Side-chain choices for an antibody Fv against 8-oxo-dGTP diphosphatase

This site on a Bacillota 8-oxo-dGTP diphosphatase puts flexible, charged helical residues beside aromatic side chains and a glycine-containing stretch of backbone. An antibody has to fit the nonpolar surfaces while compensating any polar groups it takes away from water. All structures and binding changes here are a computational model's predictions, not observations.

Target sequence: MNAAERTVAAVKGVIVNEGKILMVQRSAQDETGAGSWECPGGKIDFGEELEAALVREIREETGITVQVENILYASSFQTDPSRQVVLLTYLCRTQEQDVTLSPEHAHYLWASKEQAKRKMPAAILEDFEKHGVFELREWENE

Starting Fv: VH: QVQLVQSGAELKKPGASVKLSCKASGYDFTKHHISWVKQATGQGLEWIGEINPGSGYTYYNEKFKGRATLTADKSTSTAYMELRSLRSEDSAVYFCAREDGTFDFDIWGTGTTVTVSS VL: DIQMTQSPSSLSASVGDRVTITCKASDHINNLVAWYQQKPGQAPRLLISGASTRATGVPSRFSGSGTGKDYTLTISSLQPEDFATYYCQQDGGDTITFGGGTKVEIK

Here is the predicted structure of the unmutated complex.
Amino acid sequence: MNAAERTVAAVKGVIVNEGKILMVQRSAQDETGAGSWECPGGKIDFGEELEAALVREIREETGITVQVENILYASSFQTDPSRQVVLLTYLCRTQEQDVTLSPEHAHYLWASKEQAKRKMPAAILEDFEKHGVFELREWENE
Amino acid sequence: QVQLVQSGAELKKPGASVKLSCKASGYDFTKHHISWVKQATGQGLEWIGEINPGSGYTYYNEKFKGRATLTADKSTSTAYMELRSLRSEDSAVYFCAREDGTFDFDIWGTGTTVTVSS
Amino acid sequence: DIQMTQSPSSLSASVGDRVTITCKASDHINNLVAWYQQKPGQAPRLLISGASTRATGVPSRFSGSGTGKDYTLTISSLQPEDFATYYCQQDGGDTITFGGGTKVEIK
């Protein structure tokens, strides 16, 4: 019986403010991806709407409230031979810049486009390029 | 165990090019960026740029863009910096340094001295 | 580019003295600051990461602090082996930049 294989859904936010996006660095004690920079977000609770889950995860992780705009792309990847993640990446906006990190993250940065390209893991960078995330007008300061 | 071994000193004339090497050992070369840093005699440190050996992406200090080229060879775990159109102001020690996955340089090479004289 | 203004450029102190070196960033860099020690003829050595975290093997007399634009390296009791030049470094901007350095000399 092949009971171990699972597909889980997660949401991530490309959170823009004044021409920058919010990036967070995973804690050194994190079992997977320790020290990696990423966009905030996480798994969806059963019965939870996608955008509500994203707002909740971002608030839990960063203490800020965002407005979810639109989906940018969907992707999938395996974390091990029996677990697949379907990831939905959304554009988000906020007026709040003061971040209070939860324990799973060590540092944060409001990153310019160039900083984001420098800090992102290769897989995320590839997705951003493939889906035109670096071409968004939101990188320009309003 | 973790180390960066840099190539030997170079003597060049103005207008020439130089290509410096930085061989990594003791860790997964593709998991850390490599930066290059210039230090002229008796002077401070100046960042030239970085390369992600896993993806091949490079980023340069604007001052060196167009003259510096960073490359990496995954098969030999070696990073390279080529500096073209050398001037006397390019005389310096050039370090390679490993980023610890964030913004710190936790391992440094011993440096390569480049002398540019007419 | 974010400029790191490091002061003083040099100082003389006695063994046992408390030494304070400061760096001021031209913009907020969100604690993305490192401090390095460099002795003559050697590569820099990482002392402090993330503004306040000592690197492995760094003696407890070295400490870092600061927020926003203002960062400090403190040596609580200077030892003979602490003769060196110290640099701050930021990566809170588009490019990595270093402070101008502080040469610490013993009286």

HC and LC mark the antibody's heavy and light chains, each numbered sequentially, and residues without a chain label belong to the target. At the start, HC E50 formed a salt bridge with R118, and LC D91 paired with R118 and K119.

Round 1 replaced HC E with K at position 50, HC Y with W at 57, LC G with S at 92 and LC G with Y at 93. Predicted binding was impaired, and the variant could not be placed reliably. HC E50 had paired with R118, HC Y57 had hydrogen-bonded to E129, and both glycine backbones had bonded to Q115. Lysine facing arginine was a plausible culprit, though it was never tested alone.

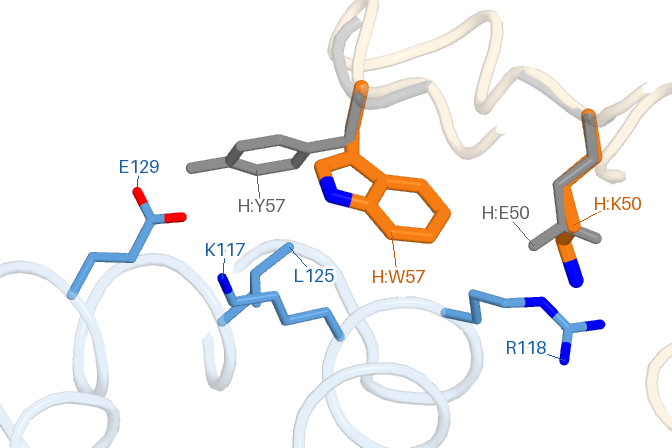
HC Y57W and E50K laid onto the earlier pose near K117, R118, L125 and E129, with old side chains gray, new ones orange and target residues blue. Dashes in these pictures mark polar contacts in a single prediction; the text follows the consensus of the predictions, so the two can differ.

Round 2 changed LC G into the place of L at position 32, in CDR-L1, and computed binding fell below the current lead, still the starting design. Leucine had rested against W37 and L109. Glycine left no side chain to cover them, which may explain why no dependable pose emerged.

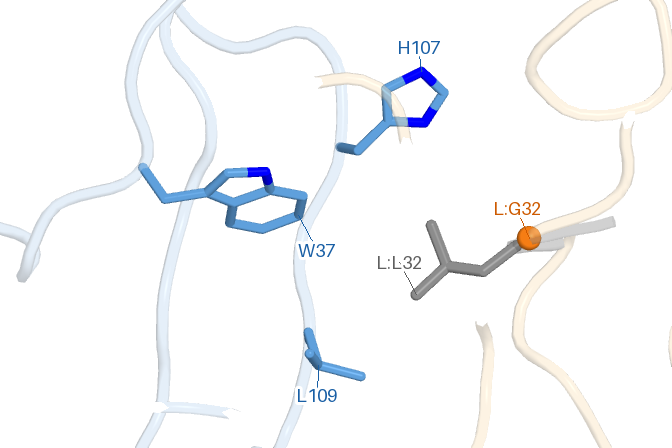
LC L32G beside W37, H107 and L109.

Round 3 changed HC T to S at position 102 and F to H at 103, in CDR-H3. The modelled hold tightened, making this the current lead. The old residues had only grazed the target. Now HC S102 hydrogen-bonded to Q25 and, backbone to backbone, to G35, while HC H103 lay against K119 and bonded to its backbone. Either replacement could have driven the gain.

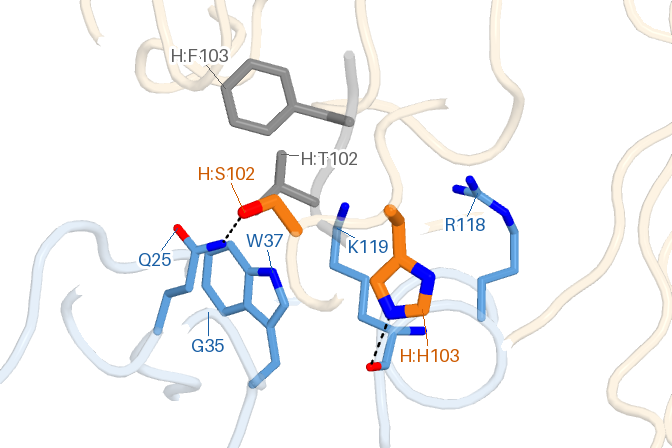
HC T102S and F103H with Q25, G35, W37, R118 and K119.

Round 4 combined HC G to A at position 101 with LC G to D at 50, G to N at 93 and I to V at 96. The set was predicted to be highly detrimental, and gave no trustworthy pose. The LC G93 backbone had bonded to Q115 and R118, while the others made only glancing contact. Losing a glycine may have strained a loop, but the cause was unresolved.

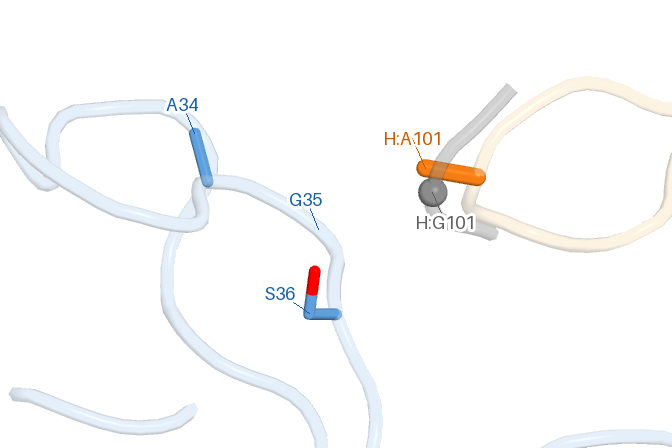
HC G101A near A34, G35 and S36.

Round 5 changed only HC G to Q at position 101, and predicted binding was enhanced. Glycine had skimmed the stretch around G35, whereas glutamine's amide reached far enough to hydrogen-bond to S36. HC Y57 also regained its bond to E129, although it lost packing on K117, as HC Y59 did on E114. The replacement was kept.

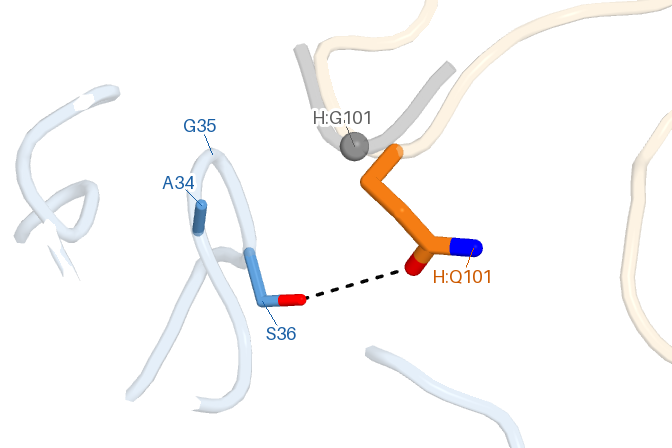
HC G101Q near A34, G35 and S36.

With HC H to Q at position 103 in round 6, computed binding deteriorated. Histidine had packed against K119 and bonded to the backbones of R118 and K119, which glutamine only brushed. Polarity alone was apparently insufficient, and the rigid ring probably held its bonding group in place.

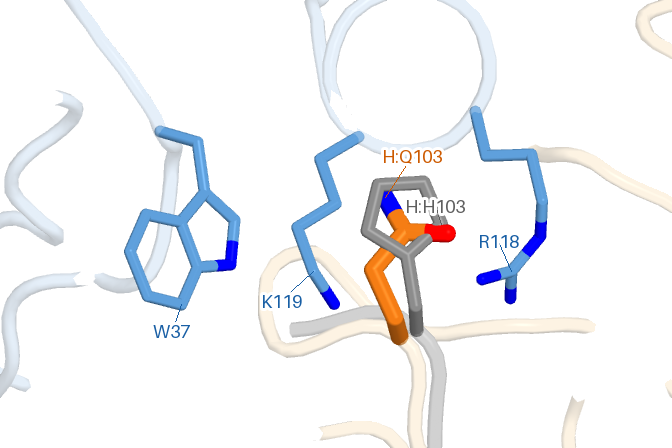
HC H103Q with W37, R118 and K119.

Round 7 tried LC L to Y at position 32, and the modelled hold became much looser, with no reliable pose. Leucine had nestled against W37, H107 and L109. Given that glycine also fared poorly, this spot seemed to need filling but to lack room for a large ring.

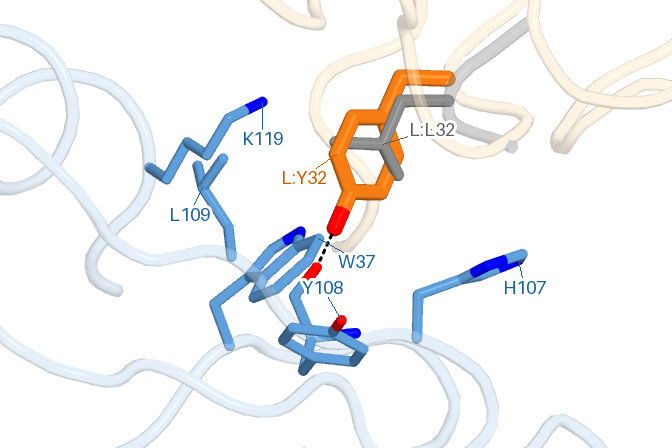
LC L32Y among W37, H107, Y108, L109 and K119.

In round 8, LC G to H at position 92, in CDR-L3, was predicted to be beneficial and joined the lead. The backbone bond to Q115 survived, and the new ring added packing against L109. LC L32 gave up its own L109 contact, while LC N30 settled against Y108.

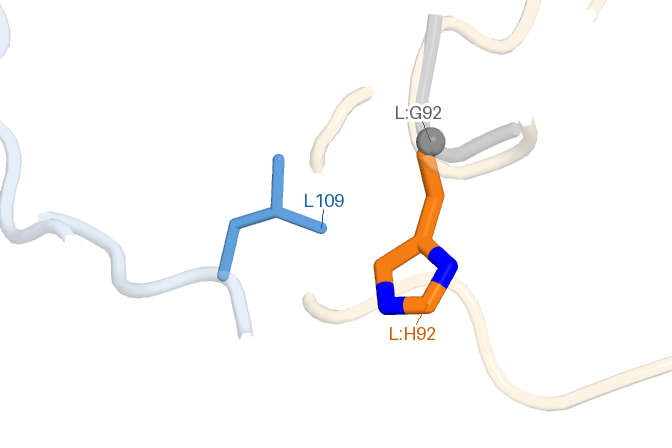
LC G92H beside L109.

Round 9 changed LC N to D at position 30, impairing predicted binding. Asparagine had packed on Y108, with a backbone hydrogen bond to H107, but aspartate hardly met either. As the two have similar shapes, the likely problem was the cost of desolvating a charge beside an aromatic ring.

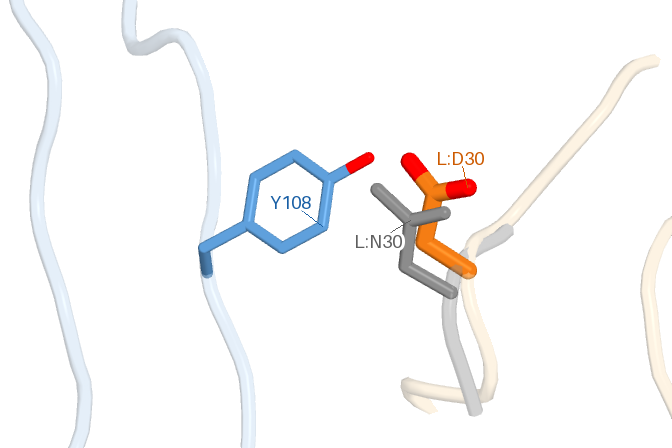
LC N30D beside Y108.

Round 10 paired HC H to D at position 33 with HC Y to Q at 57, and computed binding declined. Histidine's packing on R118 dwindled to a glancing contact, despite aspartate's complementary charge. Glutamine kept none of tyrosine's contacts with L125 and E129. LC L32 recovered L109, but that apparently did not offset the lost rings.

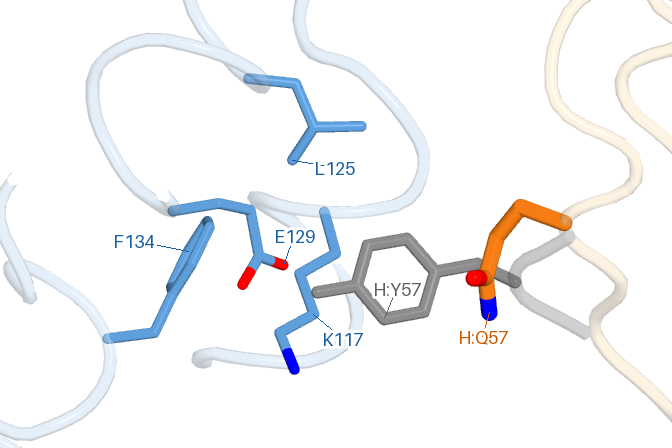
HC Y57Q near K117, L125, E129 and F134.

Round 11 changed HC Y to M at position 59, in CDR-H2, and the modelled hold loosened. Methionine kept tyrosine's packing on R118 and added E114, and new contacts appeared elsewhere with G35 and Y108. However, HC Y57 lost its bond and packing with E129, suggesting that one tyrosine helped position the other.

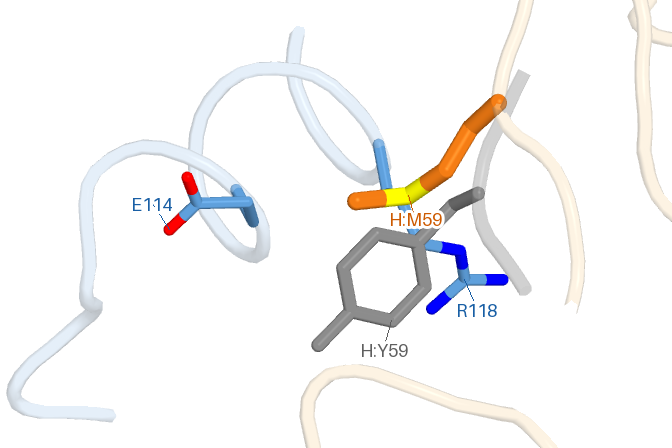
HC Y59M with E114 and R118.

In round 12, HC S to V at position 102 and LC N to M at 30 were predicted to be very harmful, leaving the pose uncertain. Valine lacked the hydroxyl for serine's bond to Q25, and methionine displaced the compact amide by H107 and Y108. Their effects could not be separated.

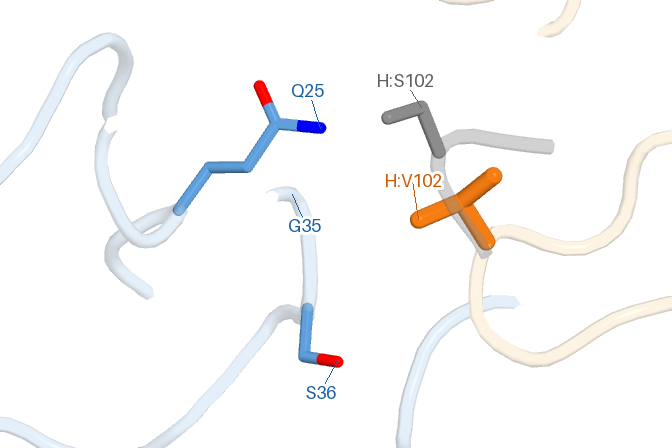
HC S102V near Q25, G35 and S36.

Round 13 changed HC E to I at position 50 and S to R at 55, plus LC N to F at 30 and L to P at 32. Predicted binding was severely impaired, with no credible pose. HC S55 had only skirted L125, but the other replacements removed a salt bridge partner for R118 and the side chains fitted against W37, H107 and Y108. Any of these could have mattered.

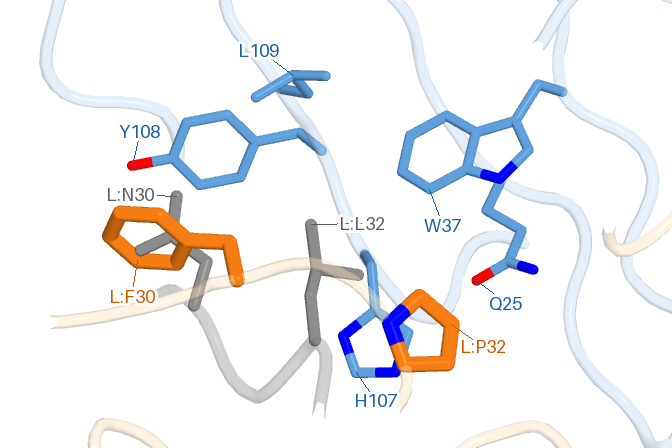
LC L32P and N30F near Q25, W37, H107, Y108 and L109.

With HC S to D at position 55 in round 14, computed binding held about steady, and the lead was unchanged. Serine's faint contact with L125 disappeared, as did HC Y57's packing on L125 and E129. The contacts did not explain why this cost so little.

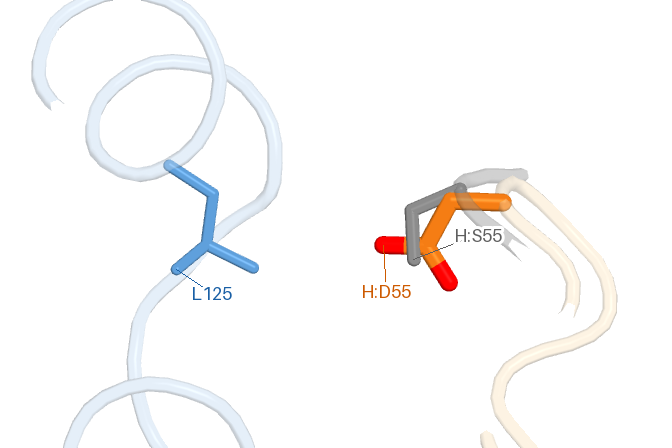
HC S55D near L125.

Round 15 changed LC N to E at position 31. The modelled hold tightened, and the replacement was carried forward. Asparagine had scarcely reached H107, whereas the longer glutamate packed against it. No salt bridge appeared, so reach was a better-supported explanation than charge.

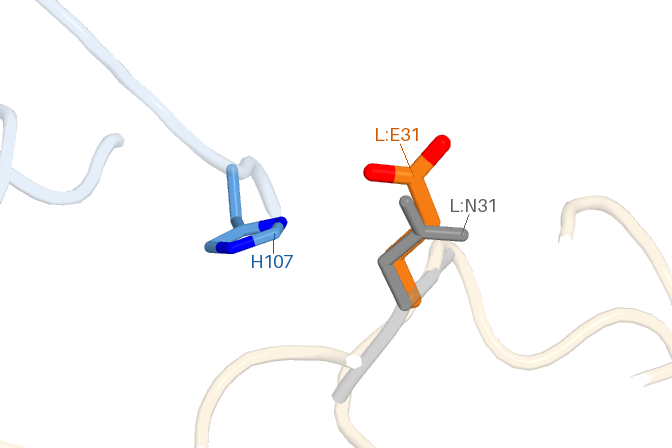
LC N31E beside H107.

In round 16, HC H to Y at position 33 and Q to H at 101 were predicted to be strongly detrimental. Tyrosine traded packing on R118 for a bond to the K117 backbone, and histidine lost glutamine's bond to S36. Bonds formed elsewhere with E114 and R118, but HC Y57 left E129 and LC N30 left Y108. The bulkier rings may have shifted the whole fit.

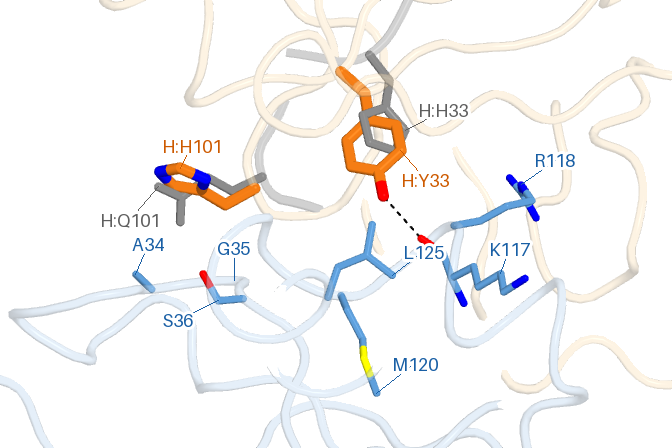
HC Q101H and H33Y near A34, G35, S36, K117, R118, M120 and L125.

Round 17 changed HC H to N at position 33, S to N at 55 and E to V at 99, along with LC I to L at 96. Predicted binding was enhanced, and the whole set was kept. HC N33 exchanged histidine's packing on R118 for a hydrogen bond to its backbone, while HC S102 lost its bond to Q25. HC 55 and LC 96 remained marginal contacts, and HC 99 had no stable contact before or after. The new bond might have helped, but so might removing a glutamate with no target partner.

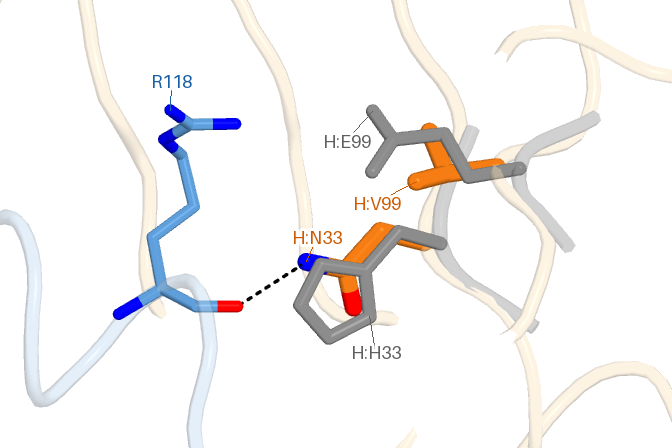
HC H33N and E99V near R118.

That design was the best overall, with a confidently modelled interface and predicted binding far better than at the start.

Final Fv: VH: QVQLVQSGAELKKPGASVKLSCKASGYDFTKHNISWVKQATGQGLEWIGEINPGNGYTYYNEKFKGRATLTADKSTSTAYMELRSLRSEDSAVYFCARVDQSHDFDIWGTGTTVTVSS VL: DIQMTQSPSSLSASVGDRVTITCKASDHINELVAWYQQKPGQAPRLLISGASTRATGVPSRFSGSGTGKDYTLTISSLQPEDFATYYCQQDHGDTLTFGGGTKVEIK

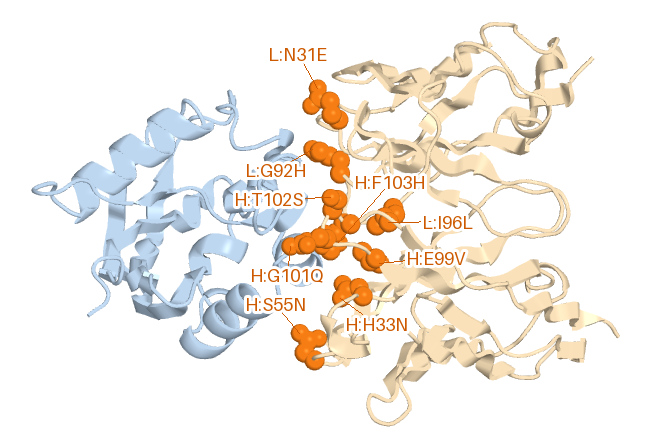
The final complex, with the target pale blue, the binder pale orange and side chains that differ from the start shown as orange spheres.

The predictions favored keeping the acids HC E50 and LC D91 against R118 and K119, though neither was tested alone. Nearby backbone groups suited small polar side chains such as HC N33 and the ring of HC H103. Tyrosines at HC 57 and 59 covered K117, R118 and E129, and glutamine at HC 101 reached S36.

On the surface from W37 to H107, Y108 and L109, the predictions favored a medium aliphatic residue at LC 32, a neutral amide at LC 30, glutamate's reach at LC 31 and histidine at LC 92. The backbones of LC 92 and 93 held Q115, and LC D94 bonded to S112. They argued for avoiding glycine or tyrosine at LC 32, aspartate at LC 30, and flexible substitutes for the rings at HC 59 and 103.